The binder covers a largely helical face of a GST C-terminal domain-containing protein from flowering plants (Mesangiospermae). Leucine, isoleucine and aromatic side chains make up much of this surface, with polar and charged residues around them. The target sequence may represent just one domain of the protein.

Target: MQKYIAEKVNPDEQYVWARNHIRKGLEALEKLLHDYAGKYATGDEVYLADCFIAPQLYGAIKRFSLDMTPYPLLSRLNEAYNQLPAFVDSAPENQPDTPV

Starting binder: MSEEELLKLIEDNEELKLTLKILDIVEPNQEVLFTLDEEEKESEADFTDRAYEKVAKKKNSKDDELGYQLYKISQKKIRKKIKKRKKKKKKKK

Predicted starting complex, target first:
């Protein structure tokens, strides 16, 4: 996968490639989580898996403007994460303007 | 932890197995972000770290802590891989 990106140096093609790759990841997550999700990704409590998934959804929506209509489970998870103060406070947009 | 101990924990723990499957899907997307923009990769990784510290770490879950350590190792490998690729691209130009 990364090999094809390295051969295409055009910025517009890189962005399109990135969005397509991210979509494939979301599709795989949607299918995988279908059998495990409860209130959150792997049940009714927040676990490490949710800490991986929430940033992916944030990036897909906020940075890459992806349409989430094909991913109803992930959309529901995103809304659940938006209700968690700990996750809301963790989002990049809610940090002090800290270089680190 | 030895590799043998790690494999035993994974084999006997369905929750950890699922978490690692999820990570296997997430990591390729993180590599894509590192290729495009180092700032975007930093933002996503920092989000994960902050969320883990606020929620999952508090639960004192050995499985989550192990999964998180594996994630941090994987992130170091991804960063090294991208650094090598940038050196090759710089040389090509």
């Amino acid at each position: 996968m990364q090999k094809y990106i390295a051969e295409k140096v055009n910025p517009d093609e890189q962005y399109v490639w990135a969005r397509n790759h991210i979509r494939k990841g979301l599709e795989a997550l949607e299918k995988l989580l279908h059998d495990y999700a409860g209130k959150y990704a792997t049940g009714d409590e927040v676990y490490l898996a949710d800490c991986f998934i929430a940033p992916q959804l944030y990036g897909a929506i906020k940075r890459f403007s992806l349409d989430m209509t094909p991913y109803p489970l992930l959309s529901r998870l995103n809304e659940a994460y938006n209700q968690l103060p700990a996750f809301v406070d963790s989002a990049p947009e809610n940090q002090p303007d800290t270089p680190v | 932890m030895s590799e043998e101990e790690l494999l035993k924990l994974i084999e006997d723990n369905e929750e950890l197995k699922l978490t690692l499957k999820i990570l296997d899907i997430v990591e390729p997307n993180q590599e894509v972000l590192f290729t495009l923009d180092e700032e975007e990769k930093e933002s996503e990784a920092d989000f994960t770290d902050r969320a883990y510290e606020k929620v999952a770490k508090k639960k004192n879950s050995k499985d989550d802590e192990l999964g998180y350590q594996l994630y941090k190792i994987s992130q170091k490998k991804i960063r090294k891989k991208i650094k090598k690729r940038k050196k090759k691209k710089k040389k090509k130009k």

All structures and effects on binding described here come from computation, and none has been measured.

The binder is a 93-residue miniprotein that meets the target with three helices. Helix 1 lays L18, I22 and I25 against a hydrophobic patch around the target's L29 and L32, then runs on toward the target's Q14 and F64. Helix 2 sets F47 against the target's P55, Y58 and P92, and A51 against its C51 and F87. Helix 3 brings D64, Y68 and Y71 to the target's Y47, L48 and F52. Every mutation is made in the binder, and each variant is built on and compared with the current lead, initially the starting design.

The first variant is V55→W, in helix 2, where valine packs against the target's V46 and F87. Affinity is expected to stay about the same, and the starting design remains the lead. Tryptophan keeps the contact with V46 but loses F87, and the binder's D64 lets go of the target's L48. A salt bridge also appears between binder D37 and target R63. The large ring seems to be accommodated without finding any extra surface to cover.

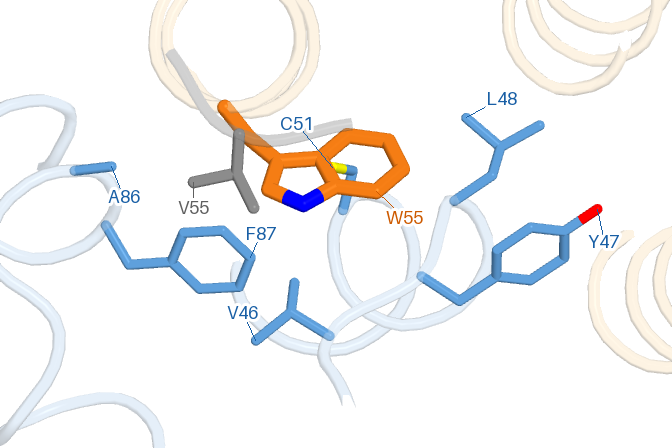
V55→W near the target's V46, C51 and F87, with the old side chain in gray, the new one in orange and target residues in blue. In every panel, a dashed line is a polar contact in that particular model; a bond that most other predictions lack is treated as absent in the text.

E40→A/K59→Q removes two charges. E40, in helix 2, rests against the target's R63, while K59, in the loop after that helix, forms a salt bridge with target E45, hydrogen bonds to the V46 backbone and touches Y47. The pair is expected to leave affinity essentially unchanged and is not carried forward. Alanine still touches R63, and glutamine retains only the backbone hydrogen bond. The salt bridge may be worth little, as is common for ion pairs exposed to water, although the two mutations could also offset each other.

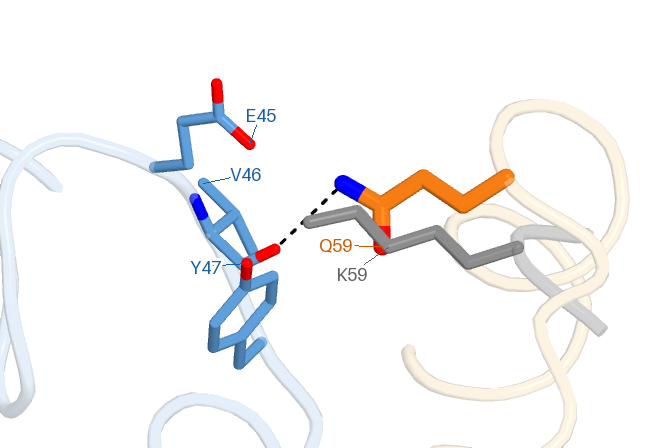
K59→Q beside the target's E45, V46 and Y47.

E15→R reverses a charge in helix 1, where glutamate hydrogen bonds to the target's T42. This mutation is expected to enhance affinity, and the variant becomes the current lead. Arginine gives up the hydrogen bond and packs against both T42 and Y47 of the target, while binder D37 pairs with target R63. Its long side chain can lie along an aromatic ring, and a positive charge plausibly suits a target loop that carries the acidic E45, though no direct salt bridge to it appears.

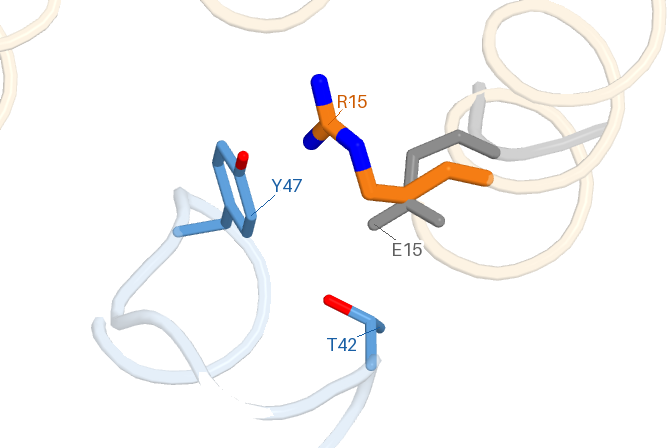
E15→R with the target's T42 and Y47.

In helix 2, E42→I replaces a glutamate that touches the target's P92. The variant is expected to reduce affinity and is set aside. Isoleucine touches the same proline and nothing more. Nearby, the binder's E44 loses its packing on target P55 and a hydrogen bond to Q56, although new contacts form elsewhere. A likely reading is that a β-branched residue, less comfortable in a helix, disturbs this segment without burying enough surface to compensate.

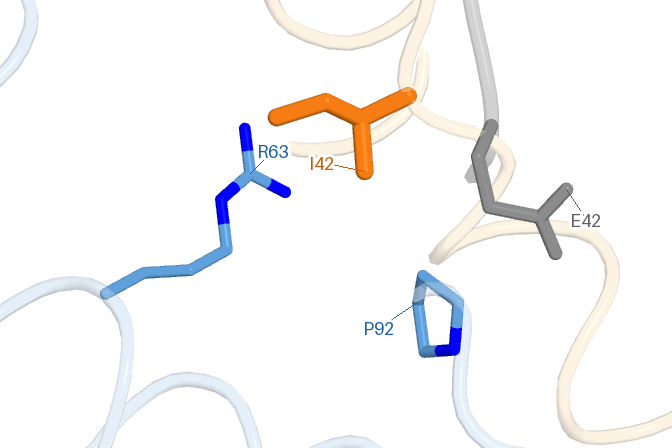
E42→I shown with the target's P92 and R63.

Y68→E/K92→E introduces two acidic residues. Y68, in helix 3, packs on the target's L48, whereas K92, in the binder's tail, has no lasting contact with the target. Together they are expected to reduce affinity, so the lead stands. E68 makes no stable contact, E92 reaches the target's K8, and the binder's D64 slips off target Y47. Taking an aromatic cover away from a leucine is a plausible cost, but this variant cannot separate the two mutations.

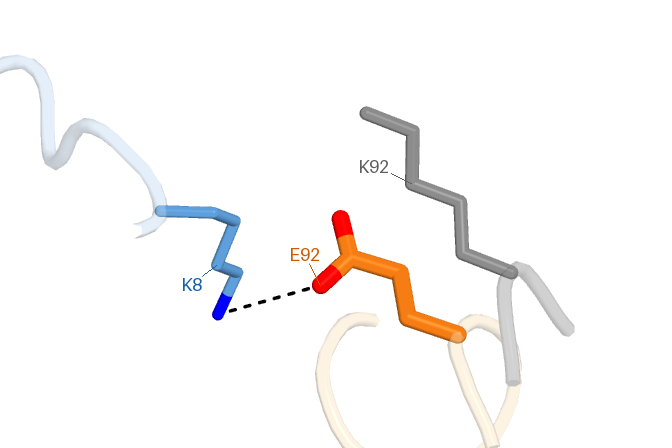
K92→E near the target's K8, with the old binder superimposed on the new pose.

E65→K reverses the charge of a helix 3 residue that does not engage the target. No appreciable change in affinity is expected, and the lead is retained. Lysine likewise stays clear of the target, which suggests that either charge is acceptable here.

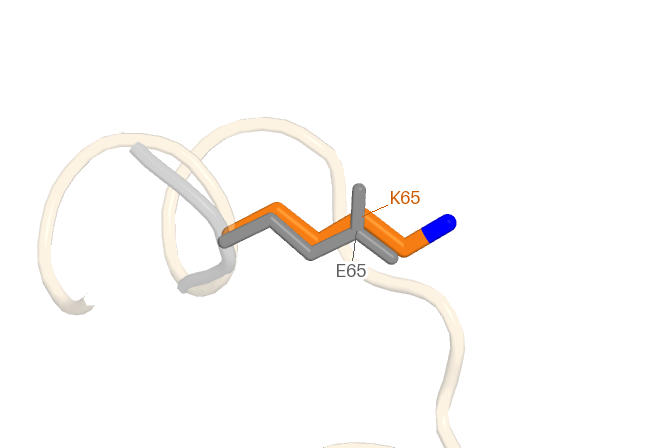
E65→K, with no target residue close enough to be drawn.

One position earlier, D64→R replaces an aspartate that packs against the target's Y47 and L48 and hydrogen bonds to the L48 backbone. This reversal is expected to reduce affinity sharply and is discarded. Arginine touches only Y47, and the binder's K59 loses its hold on target E45 and Y47. A short carboxylate is well suited to accept a hydrogen bond from a backbone NH, which arginine cannot do. The added positive charge may also repel K59.

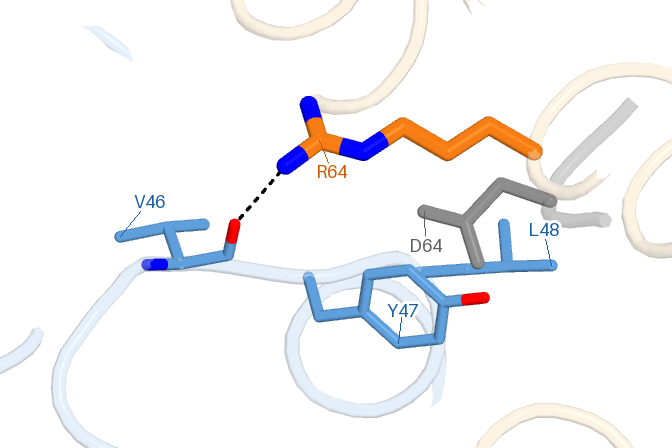
D64→R beside the target's V46, Y47 and L48.

The next variant is L36→Y/E40→A. In the current lead, L36 at the end of helix 1 touches the target's Q14 and W17, and E40 has no persistent target contact. The combination is expected to enhance affinity and becomes the new lead, with R15 retained. Tyrosine spans the target's Q14, Y15, A18 and F64, and alanine settles against R63. The binder also gains hydrogen bonds from its V26 backbone to target Q56 and from N29 to the backbone of target I22, while E44 loses one to Q56. A broad ring probably fills this partly aromatic site better than leucine does, but the gain belongs to the pair, since neither mutation is tested alone.

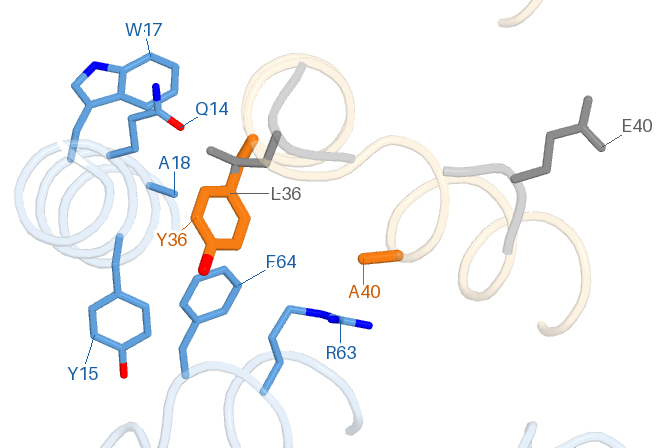
L36→Y/E40→A among the target's Q14, Y15, W17, A18, R63 and F64.

V26→I/N29→M alters the middle of helix 1. V26 packs on the target's F52 and Q56 and hydrogen bonds to Q56 through its backbone, while N29 touches target I22 and bonds to its backbone. A reduction in affinity is expected, and neither mutation is kept. Isoleucine adds contact with the target's I53, and methionine spreads over its I22, G25, L26 and Q56, but both hydrogen bonds disappear. The extra nonpolar contact apparently fails to repay the loss of well-placed polar interactions.

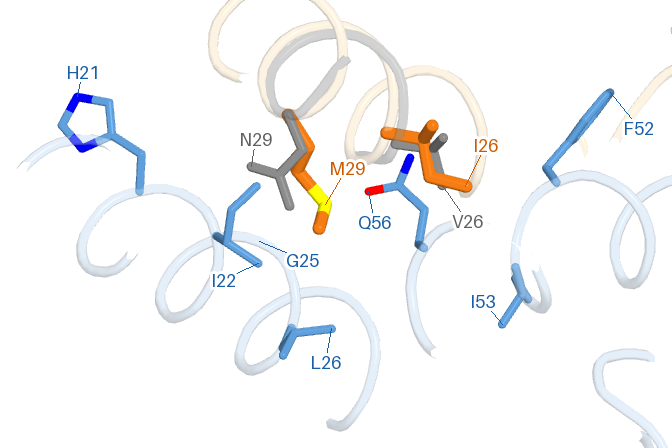
V26→I/N29→M with the target's I22, G25, L26, F52, I53 and Q56.

R15→E/Y36→L restores two starting residues while keeping A40. In the lead, R15 lies on the target's T42 and Y47, and Y36 on its Q14, Y15, A18 and F64. The double reversion is expected to reduce affinity greatly, so the lead is unchanged. Glutamate and leucine only graze their sites, and the binder's T35 loses contact with target W17. Both ends of the helix 1 interface seem to loosen, and A40 is not enough to sustain the predicted gains.

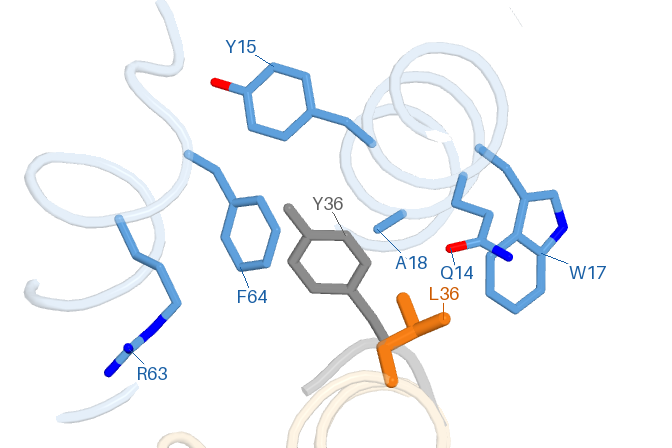
Y36→L shown with the target's Q14, Y15, W17, A18 and F64.

R15→L puts a purely hydrophobic side chain in place of the arginine that packs on the target's T42 and Y47. Here a large drop in affinity is expected, and arginine stays. Leucine touches the same residues, yet farther along the helix V26 and N29 lose their hydrogen bonds to the target and T35 leaves target W17. Since arginine fares better than both glutamate and leucine, its reach and positive charge probably matter beyond simple contact.

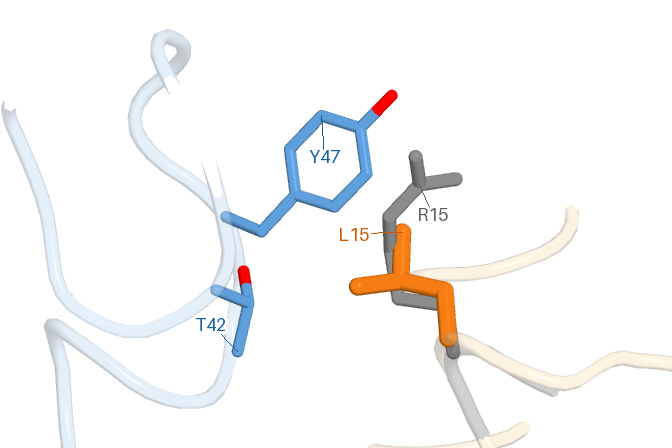
R15→L against the target's T42 and Y47.

Y71→A removes a helix 3 ring that packs on the target's F52. The truncation is expected to reduce affinity substantially and is not adopted. Alanine only brushes target L48. The binder's L70 and S74 come into contact with target L48 and F52, respectively, while V26 loses F52 and the hydrogen bonds of V26 and N29 break. The tyrosine appears to cover F52 and also to help hold the neighboring helix in position.

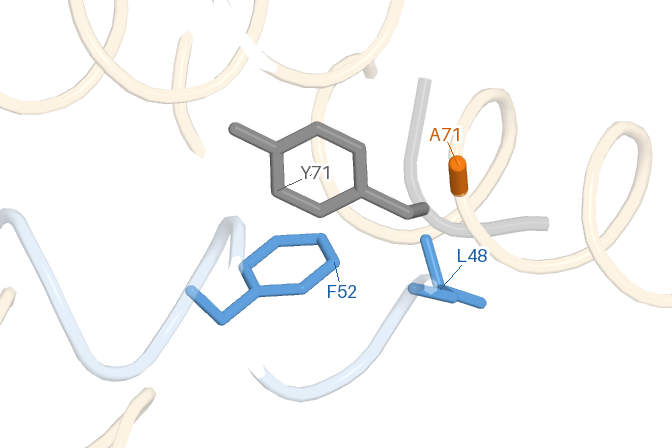
Y71→A near the target's L48 and F52, with the old binder superimposed on the new pose.

L33→I exchanges one isomer for another in helix 1, at a leucine that contacts the target's F64. Affinity is expected to fall steeply, and leucine is kept. Isoleucine still touches F64 and adds the target's I22, but the hydrogen bonds of binder V26 and N29 are lost, as is the packing of T35 on target W17. Branching closer to the backbone may shift how the helix sits, showing how much shape can matter at equal size.

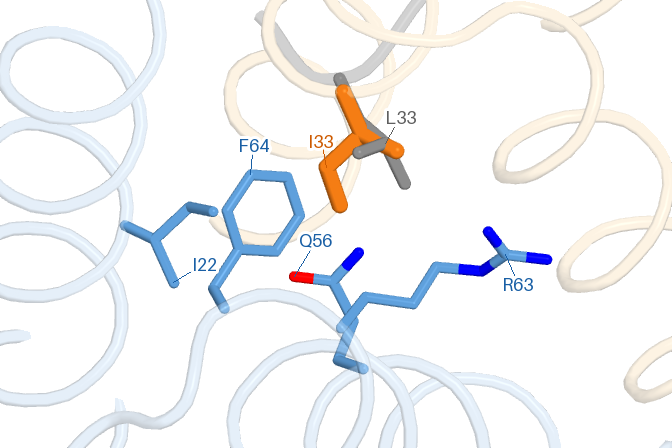
L33→I with the target's I22, Q56 and F64.

V26→I/A51→V enlarges a residue in each of the first two helices. V26 contacts the target's F52 and Q56, and A51 sits against its C51 and F87, with a backbone hydrogen bond to S90. This variant is expected to reduce affinity markedly and is dropped. I26 and V51 keep their packing partners, and V51 also presses on S90, but neither retains its backbone hydrogen bond. Crowding is a reasonable explanation, though the cost cannot be divided between them. Both variants containing I26 fare worse than the lead, and each carries another mutation.

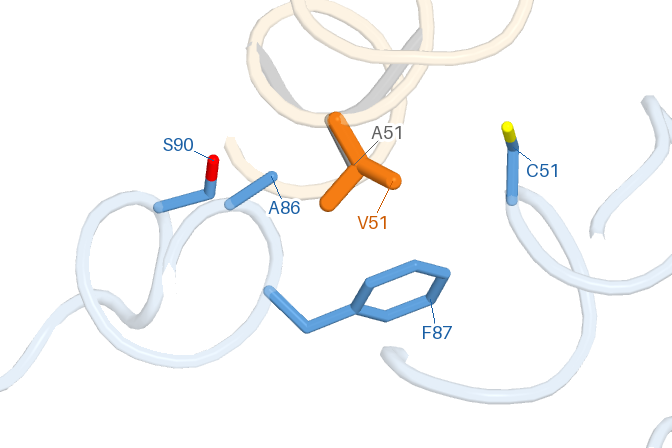
A51→V beside the target's C51, A86, F87 and S90.

I78→Q makes a helix 3 position polar, replacing an isoleucine with no regular target contact. The mutation is expected to reduce affinity, and the lead holds. Glutamine does not engage the target either, but contacts shift at a distance, with binder Y36 losing target Y15 and binder A40 losing target R63. Direct contacts do not explain this result; the isoleucine may support the binder's own fold.

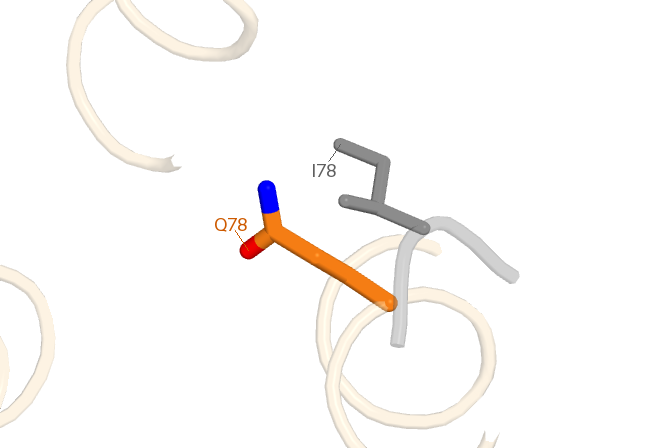
I78→Q, which has no target residue near enough to be shown.

L18→F/I25→V enlarges one helix 1 residue and shrinks another. L18 packs on the target's L32, Y36 and T42, and I25 on its G25, A28, L29 and L32. The pair is expected to reduce affinity by a wide margin and is not retained. Phenylalanine adds the target's L33, but valine reaches only A28 and L29, and the binder's V26 loses both its packing on target F52 and its hydrogen bond to Q56. The ring may lift the helix, the valine may leave a gap, or both may contribute.

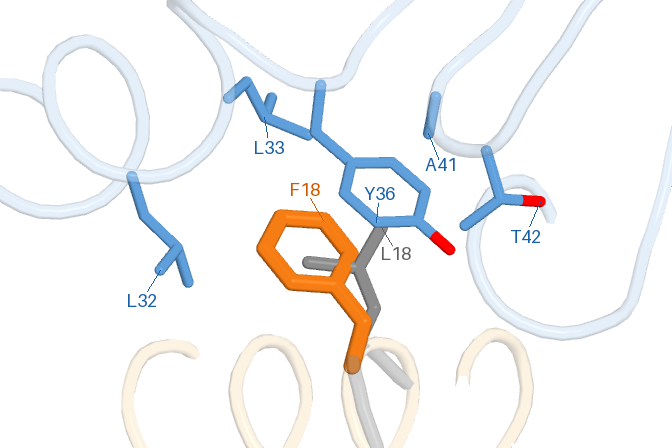
L18→F among the target's L32, L33, Y36, A41 and T42.

The best design overall is therefore E15→R/L36→Y/E40→A. Its interface is modelled with confidence, and its predicted affinity is far better than that of the starting binder.

Final binder: MSEEELLKLIEDNERLKLTLKILDIVEPNQEVLFTYDEEAKESEADFTDRAYEKVAKKKNSKDDELGYQLYKISQKKIRKKIKKRKKKKKKKK

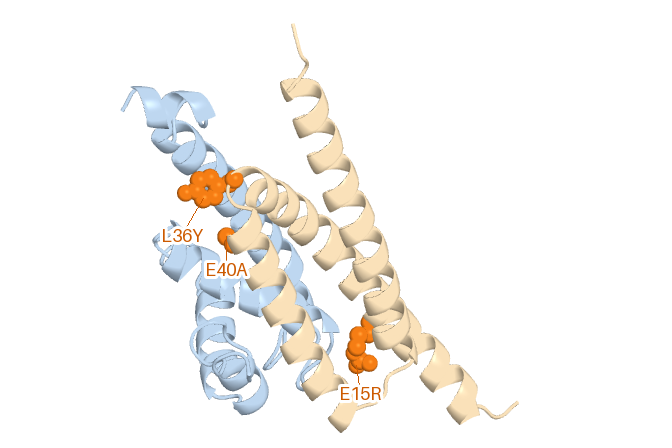
The final complex, with the target in pale blue, the binder in pale orange and the side chains that differ from the start as orange spheres.

Against this target, the predictions favor a first helix held at both ends. Binder position 15 prefers a long, positive arginine over glutamate or leucine beside the target's T42 and Y47. Tyrosine at 36, accompanied by alanine at 40, suits the region around the target's Y15, R63 and F64. Between those ends, the models favor the original aliphatic shapes of L18, I25, V26 and L33 and the polar N29, although only L33 is tested alone. The hydrogen bonds of V26 and N29 to the target vanish in many of the variants predicted to bind more weakly.

On the other helices, the predictions favor a short hydrogen bond acceptor at binder position 64 for the target's L48 backbone and an aromatic ring at 71 for its F52. Paired mutations give more tentative support to tyrosine at 68 and a small residue at 51. The binder's F47 packs broadly but is never varied, while positions 55 and 65, and perhaps 59, appear tolerant. The changes to avoid are those that add bulk or branching where the fit is already close, trade a well-placed hydrogen bond for nonpolar contact, or treat a residue such as the binder's I78 as dispensable because it does not touch the target.